# Side-chain swaps in a minibinder against a cyclophilin-like protein

The target is a cyclophilin-like domain-containing protein from Bacillota.

Target sequence: MKRTRSLLFITVFSLSVLLAGCSNSEQAESKPGSSASVQVEASSESQTTDSETIEEENSVMNMIVQVGGSTFTATLEENAAVNALVEMMERGPVTIQMSDYSGFEKVGPLGTSLPTSNSQTTTQAGDIVLYQGNQIVIFYGSNSWSYTRLGRIDDLTGWEEALGSGTVTVTFSLEA

Starting binder sequence: NVDEKDIERLEQLISWYDHFTEKLVQMIKDGSPEDKIKMIIKGIIKLYIEIYEMKIKILKQALQ

Co-folded model of the target and the binder:
Amino acid sequence: MKRTRSLLFITVFSLSVLLAGCSNSEQAESKPGSSASVQVEASSESQTTDSETIEEENSVMNMIVQVGGSTFTATLEENAAVNALVEMMERGPVTIQMSDYSGFEKVGPLGTSLPTSNSQTTTQAGDIVLYQGNQIVIFYGSNSWSYTRLGRIDDLTGWEEALGSGTVTVTFSLEA
Amino acid sequence: NVDEKDIERLEQLISWYDHFTEKLVQMIKDGSPEDKIKMIIKGIIKLYIEIYEMKIKILKQALQ
Repeated sequence: MKRTRSLLFITVFSLSVLLAGCSNSEQAESKPGSSASVQVEASSESQTTDSETIEEENSVMNMIVQVGGSTFTATLEENAAVNALVEMMERGPVTIQMSDYSGFEKVGPLGTSLPTSNSQTTTQAGDIVLYQGNQIVIFYGSNSWSYTRLGRIDDLTGWEEALGSGTVTVTFSLEA
Repeated sequence: NVDEKDIERLEQLISWYDHFTEKLVQMIKDGSPEDKIKMIIKGIIKLYIEIYEMKIKILKQALQ
């Protein structure tokens, strides 16, 4: 005669729901028909015979990271997650409240999900990564975990001091 | 009525809690320095408190 309480069991059950996450409920059944053809154009192989001379500019993208009254520049990776992040920043700066639960990183929600290419990654101070597709993580220490790389701070002078202890507001934007 | 944004926040907090709990286990296995282990334990406790506070908030909404 207890039919109450999913809510009470959800309280304790939330910690175990991860175990049941491998349950079998049908999640989604959307067929992403278009996503596969979007990453076309990945240049197959350039003509190795001419590789030369320099038209400039087609270098890596940069990202501005503002925190603690300081401004830092990061060099972005080349992957689908970065492409999507750049599109977000083209629409305006991305500001995230980032928490510190570890003593070596700041983490905060991006507010949306990006495509991932997760791999076991050993990070170092200055690394910027995507966790589970929807969280940005910035490092001032080191960790080994499954991440998608987004970029890296170019010059770490003042980086850890600007991050400080505790929660910090970080703004990500494209170079003006 | 339960605010959908509070449910989303609770899910995020739980995701972070699970992430750092697994990290703690790995740090212990790797023999990480005690001071780093203490810092992540404090962070996990902070997350646990935030999770309880959010659950209470959602339950109060559900009573309305």

All structures and outcomes described here were computed for the binding interface, not measured.

## 1. Ile40Met+Gly43Ile

The binder mutant Ile40Met+Gly43Ile was a poorer predicted binder than the starting design. In the binder's second helix, Ile40 had grazed the target's loop residues Tyr101 and Ser102, and Gly43 had grazed Tyr101. The mutant could not be placed reliably. Replacing glycine with a branched side chain may have crowded the loop, although the two swaps could not be judged separately.

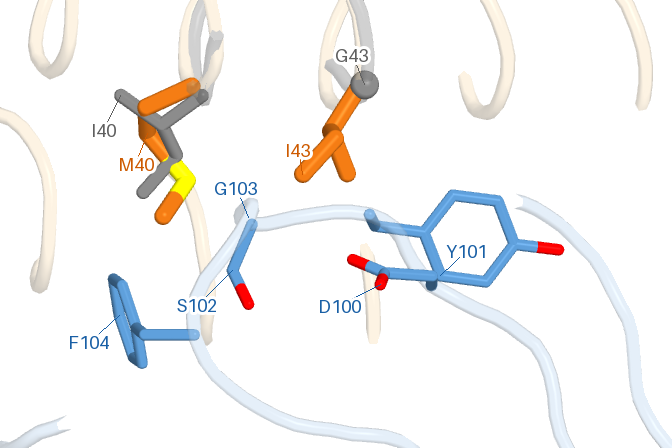
Ile40Met and Gly43Ile near target Tyr101, Ser102 and Phe104, with old side chains gray, new ones orange and target residues blue. Each close-up shows one of several predicted models, with close polar atoms joined by dashes; some don't hold up in repeat predictions, and the text doesn't count them.

## 2. His19Lys

His19Lys was computed to be unfavorable. From the binder's first helix, His19 had both packed against and hydrogen-bonded to the target's Tyr131 and Trp145. Lysine left the binding position uncertain, probably because a flexible chain cannot reproduce a flat ring that presents polar atoms in fixed directions.

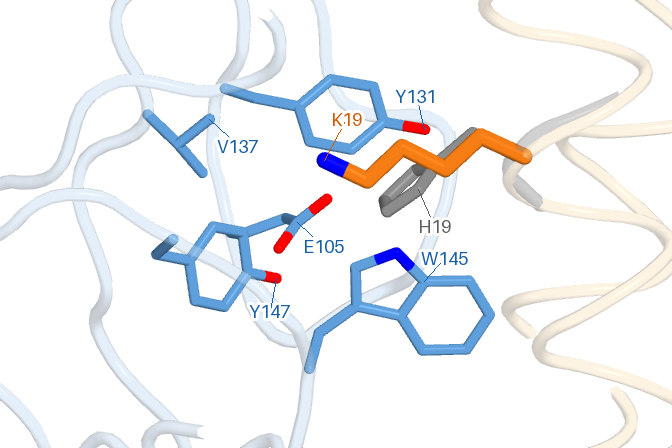
His19Lys beside target Tyr131 and Trp145.

## 3. Ile14Asn+Lys23Thr

With Ile14Asn+Lys23Thr, predicted binding was essentially unchanged. Binder position 14 made no lasting contact either way. Lys23 had lain against the target's Phe104, Asn143 and Trp145 and hydrogen-bonded to Asn143, whereas the shorter threonine kept only Phe104. The binder shifted, and its Trp16 left target Pro109, but its Ser15 and Trp16 both gained contacts with target Tyr131, perhaps offsetting the losses. The starting design remained the running best.

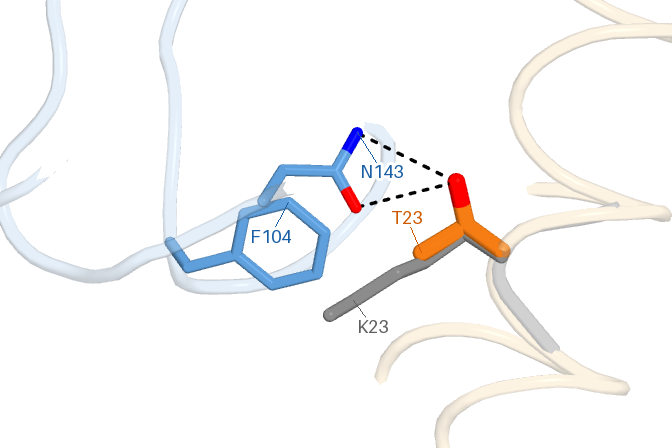
Lys23Thr with target Phe104 and Asn143.

## 4. Met27Arg+Glu50Leu

The pair Met27Arg+Glu50Leu was expected to reduce affinity. Binder Met27 had only brushed the target's Phe104, while Glu50 had hydrogen-bonded to target Tyr101. No dependable arrangement emerged for the mutant. Leucine's side chain cannot make that bond, which offers one explanation, but the new arginine may also have contributed.

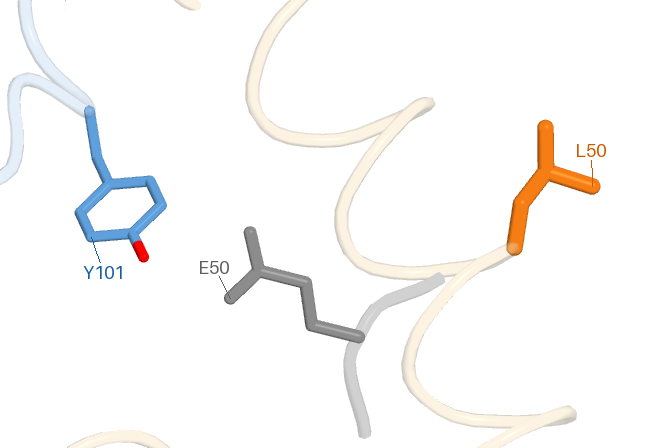
Glu50Leu opposite target Tyr101.

## 5. Asp18Glu+Leu59Phe

Asp18Glu+Leu59Phe was computed to be neutral and was not kept. The binder shifted, and Asp18's faint contact with the target's Leu18 disappeared with glutamate. Neither leucine nor phenylalanine at binder position 59 engaged the target steadily, so there was apparently little to gain or lose.

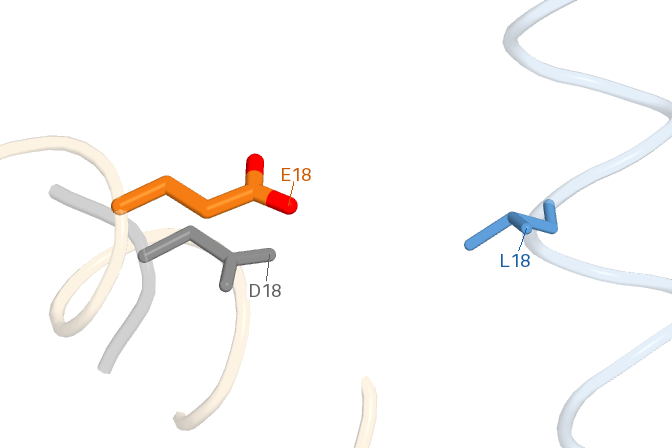
Asp18Glu near target Leu18.

## 6. Gln12Phe+Lys55Glu

Predicted binding was much stronger for Gln12Phe+Lys55Glu. In the binder's first helix, Gln12 had rested on the target's Pro109 alone, but phenylalanine covered Val107, Gly108, Pro109 and Gln135. This largely nonpolar strand surface plausibly suits an aromatic ring better than an amide. As the binder shifted, its Trp16 exchanged target Tyr101, Gly108 and Pro109 for Tyr131 and Val137.

Binder position 55 went from no steady contact to a glancing one with target Leu8. The contacts thus pointed toward Phe12, although neither swap was tested alone. Both were carried forward in the new running best.

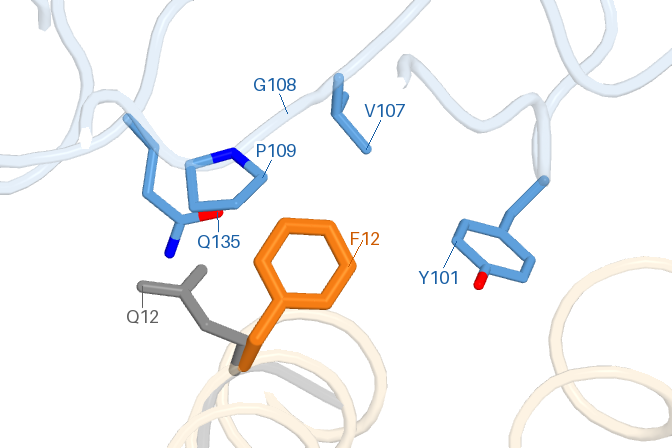
Gln12Phe with target Val107, Gly108, Pro109 and Gln135.

## 7. His19Lys

On this background, His19Lys was a far poorer predicted binder than the running best. The histidine's packing and hydrogen bonds with target Tyr131 and Trp145 vanished, and the binder adopted a different orientation in which Lys19 formed a salt bridge with target Glu87. That ion pair was apparently no substitute for the ring's fit against two aromatic residues.

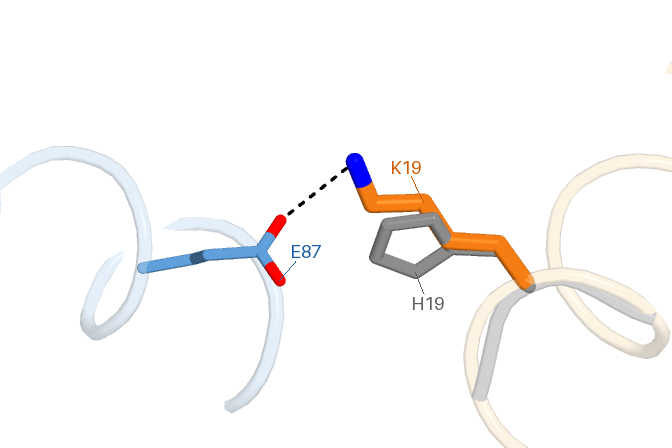
His19Lys with target Glu87.

## 8. Gly43Ser

The single swap Gly43Ser was expected to reduce affinity. Serine packed against the target's Tyr101, which glycine had only skimmed, and hydrogen-bonded to its backbone. However, the binder moved, its Ile44 meeting target Leu18 while its Phe20 lost Tyr101. Even a small side chain here may displace the binder enough to cost more than a new hydrogen bond returns.

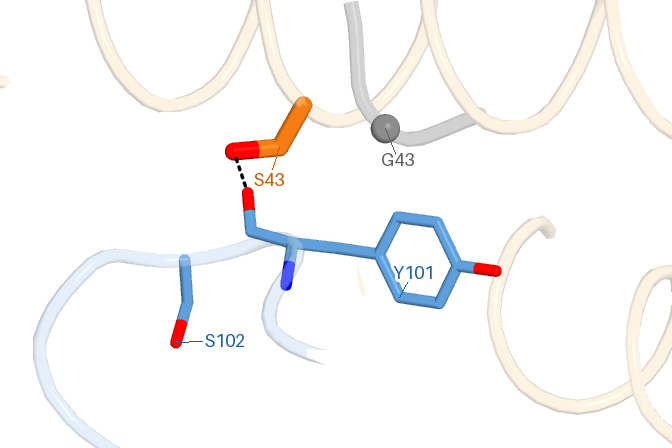
Gly43Ser beside target Tyr101 and Ser102.

## 9. Ile28Ala+Lys29Pro

Ile28Ala+Lys29Pro gave weaker predicted binding. Neither binder position held the target before or after, so any effect was presumably indirect: proline may have disturbed the first helix, or alanine may have loosened internal packing. In the shifted complex, binder Ser15 lost its hydrogen bond to target Gln132, while Trp16 gained packing with target Tyr101 and Met39 with target Gly103.

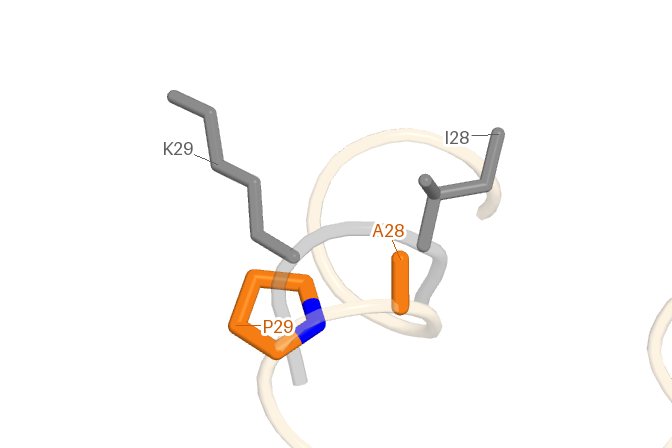
Ile28Ala and Lys29Pro, with no target residue near enough to be drawn.

## 10. Lys23Gln

Lys23Gln was expected to leave affinity about the same. Like the binder's lysine, glutamine hydrogen-bonded to the target's Asn143 and lay against Trp145, although a shift separated binder Phe20 from target Tyr101. A long polar side chain seemed sufficient here without a positive charge. The running best retained lysine.

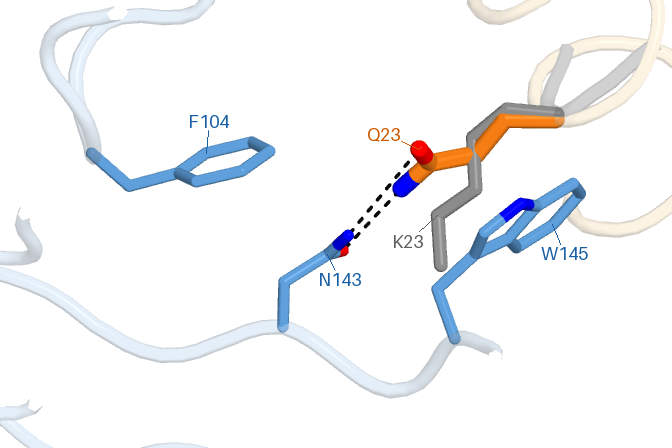
Lys23Gln with target Phe104, Asn143 and Trp145.

## 11. Lys23Ser

Lys23Ser was computed to be strongly unfavorable. The binder's serine lost the hydrogen bond to target Asn143 and made only marginal contact with Trp145, suggesting that it was too short. Threonine had been tolerated in an earlier double mutant, but there it packed against target Phe104 and new contacts formed elsewhere. Serine had no such compensation.

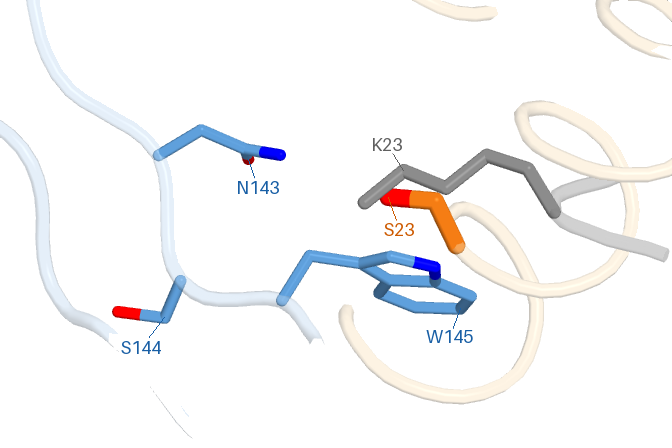
Lys23Ser near target Asn143, Ser144 and Trp145.

## 12. Ile28Val+Gly43Arg

For Ile28Val+Gly43Arg, predicted binding was much weaker. Binder Ile28 had made no steady target contact, and Gly43 had sat just within reach of target Tyr101. The mutant's placement could not be trusted. Crowding by the large arginine was the likelier cause, in keeping with the isoleucine and serine mutants at position 43, though valine's share remained unknown.

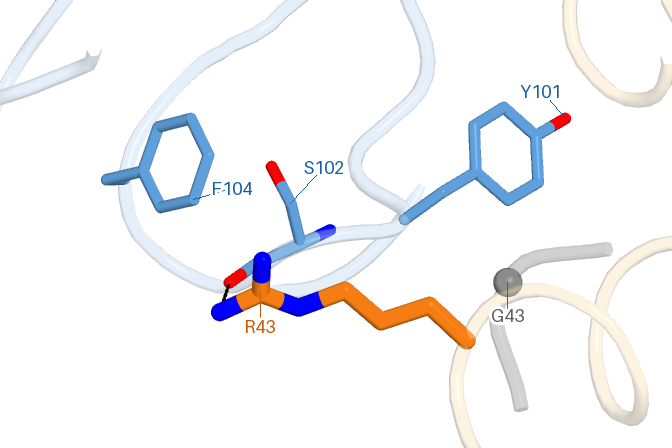
Gly43Arg by target Tyr101, Ser102 and Phe104.

## 13. Leu24Tyr+Glu50Asp

Leu24Tyr+Glu50Asp was neither a better nor a poorer predicted binder, and was not adopted. Binder position 24 remained without a steady partner. Asp50 preserved Glu50's hydrogen bond to target Tyr101 but lost its packing there. After a shift, binder Leu13 and Trp16 packed against that tyrosine, Arg9 bonded to target Ser99, and Ser15 released target Gln132. Unlike leucine, the shorter acid could still accept a hydrogen bond, which may explain why it was tolerated.

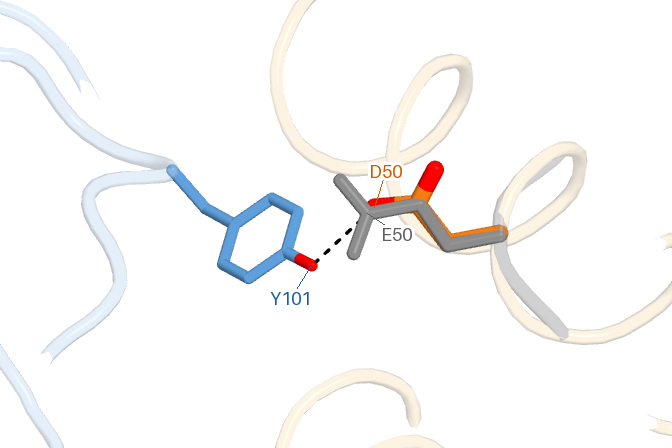
Glu50Asp opposite target Tyr101.

## 14. Phe20Tyr

Phe20Tyr was expected to enhance affinity. Phenylalanine in the binder's first helix had packed against the target's Tyr101 and Ser102. With a shift of the binder, tyrosine kept both contacts and added packing and a hydrogen bond with target Glu105. Its hydroxyl probably supplied a partner for the carboxylate without sacrificing the aromatic fit. This mutant became the running best.

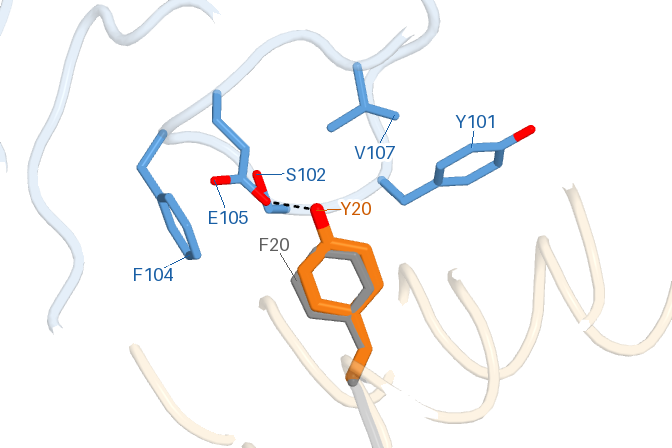
Phe20Tyr among target Tyr101, Ser102 and Glu105.

## 15. Leu13Ile+Leu47Arg

Leu13Ile+Leu47Arg was computed to be highly unfavorable. Binder Leu47 had packed against the target's Tyr101, which Leu13 touched only lightly. The mutant had no well-defined binding position. A long, charged arginine may have spoiled the nonpolar contact with the tyrosine ring, but an effect of isoleucine could not be excluded.

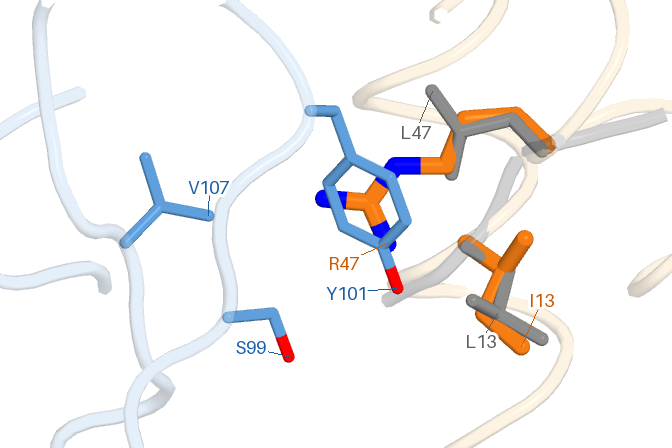
Leu13Ile and Leu47Arg near target Ser99, Tyr101 and Val107.

## 16. Trp16Tyr+Met39Thr

The mutant Trp16Tyr+Met39Thr was a much poorer predicted binder. Binder Trp16 had packed against target Val107, Tyr131, Gln135 and Val137 and hydrogen-bonded to Gln135. Tyrosine lost that bond and the Val137 contact, instead packing against and bonding to target Glu105. Binder position 39 remained peripheral, grazing target Tyr101 and Ser102 but no longer Gly103.

The shifted binder also formed hydrogen bonds from its Ser15 to target Gln135 and from its Tyr20 to target Ser102. These did not rescue it, suggesting that the larger indole filled the site better, although the two swaps were not separated.

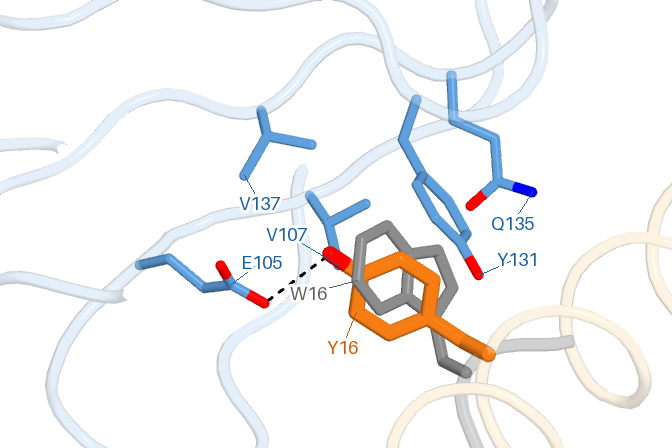
Trp16Tyr with target Glu105, Val107, Tyr131, Gln135 and Val137.

## What the target wants from a binder

The best design overall was Gln12Phe+Phe20Tyr+Lys55Glu, a far better predicted binder than the starting design, with a confidently modelled interface.

Final binder sequence: NVDEKDIERLEFLISWYDHYTEKLVQMIKDGSPEDKIKMIIKGIIKLYIEIYEMEIKILKQALQ

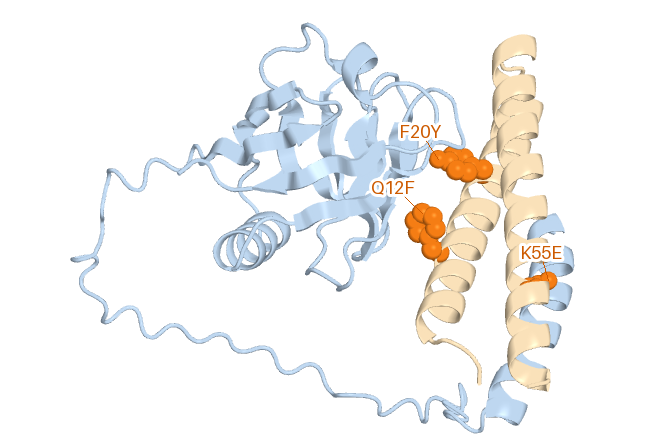
The final complex, with the target pale blue, the binder pale orange and the changed side chains as orange spheres.

The predictions favored a row of rings on the binder's first helix. Phe12 covered the target's Val107–Pro109 stretch, and Trp16 reached target Val137 while bonding to Gln135. His19 joined target Tyr131 and Trp145, and Tyr20 combined packing on target Tyr101 with a hydrogen bond to Glu105. Around these, binder Ser15 bonded to target Gln132 and Glu22 leaned on target Trp145. Binder position 23 suited a long polar residue, lysine or glutamine, able to reach target Asn143.

On the second helix, the predictions favored glycine at 43, nonpolar leucine at 47 and an acid at 50, all facing target Tyr101, against which binder Lys46 also packed. Binder Ile40 rested on target Ser102 and Phe104, and Glu55 on target Thr11.

The predictions argued against lysine at binder position 19, serine at 23 and added bulk at 43. Less certainly, because they came in pairs, they disfavored tyrosine at 16, proline at 29, arginine at 47 and leucine at 50. New hydrogen bonds or salt bridges did not improve predicted binding when they came at the expense of established aromatic packing.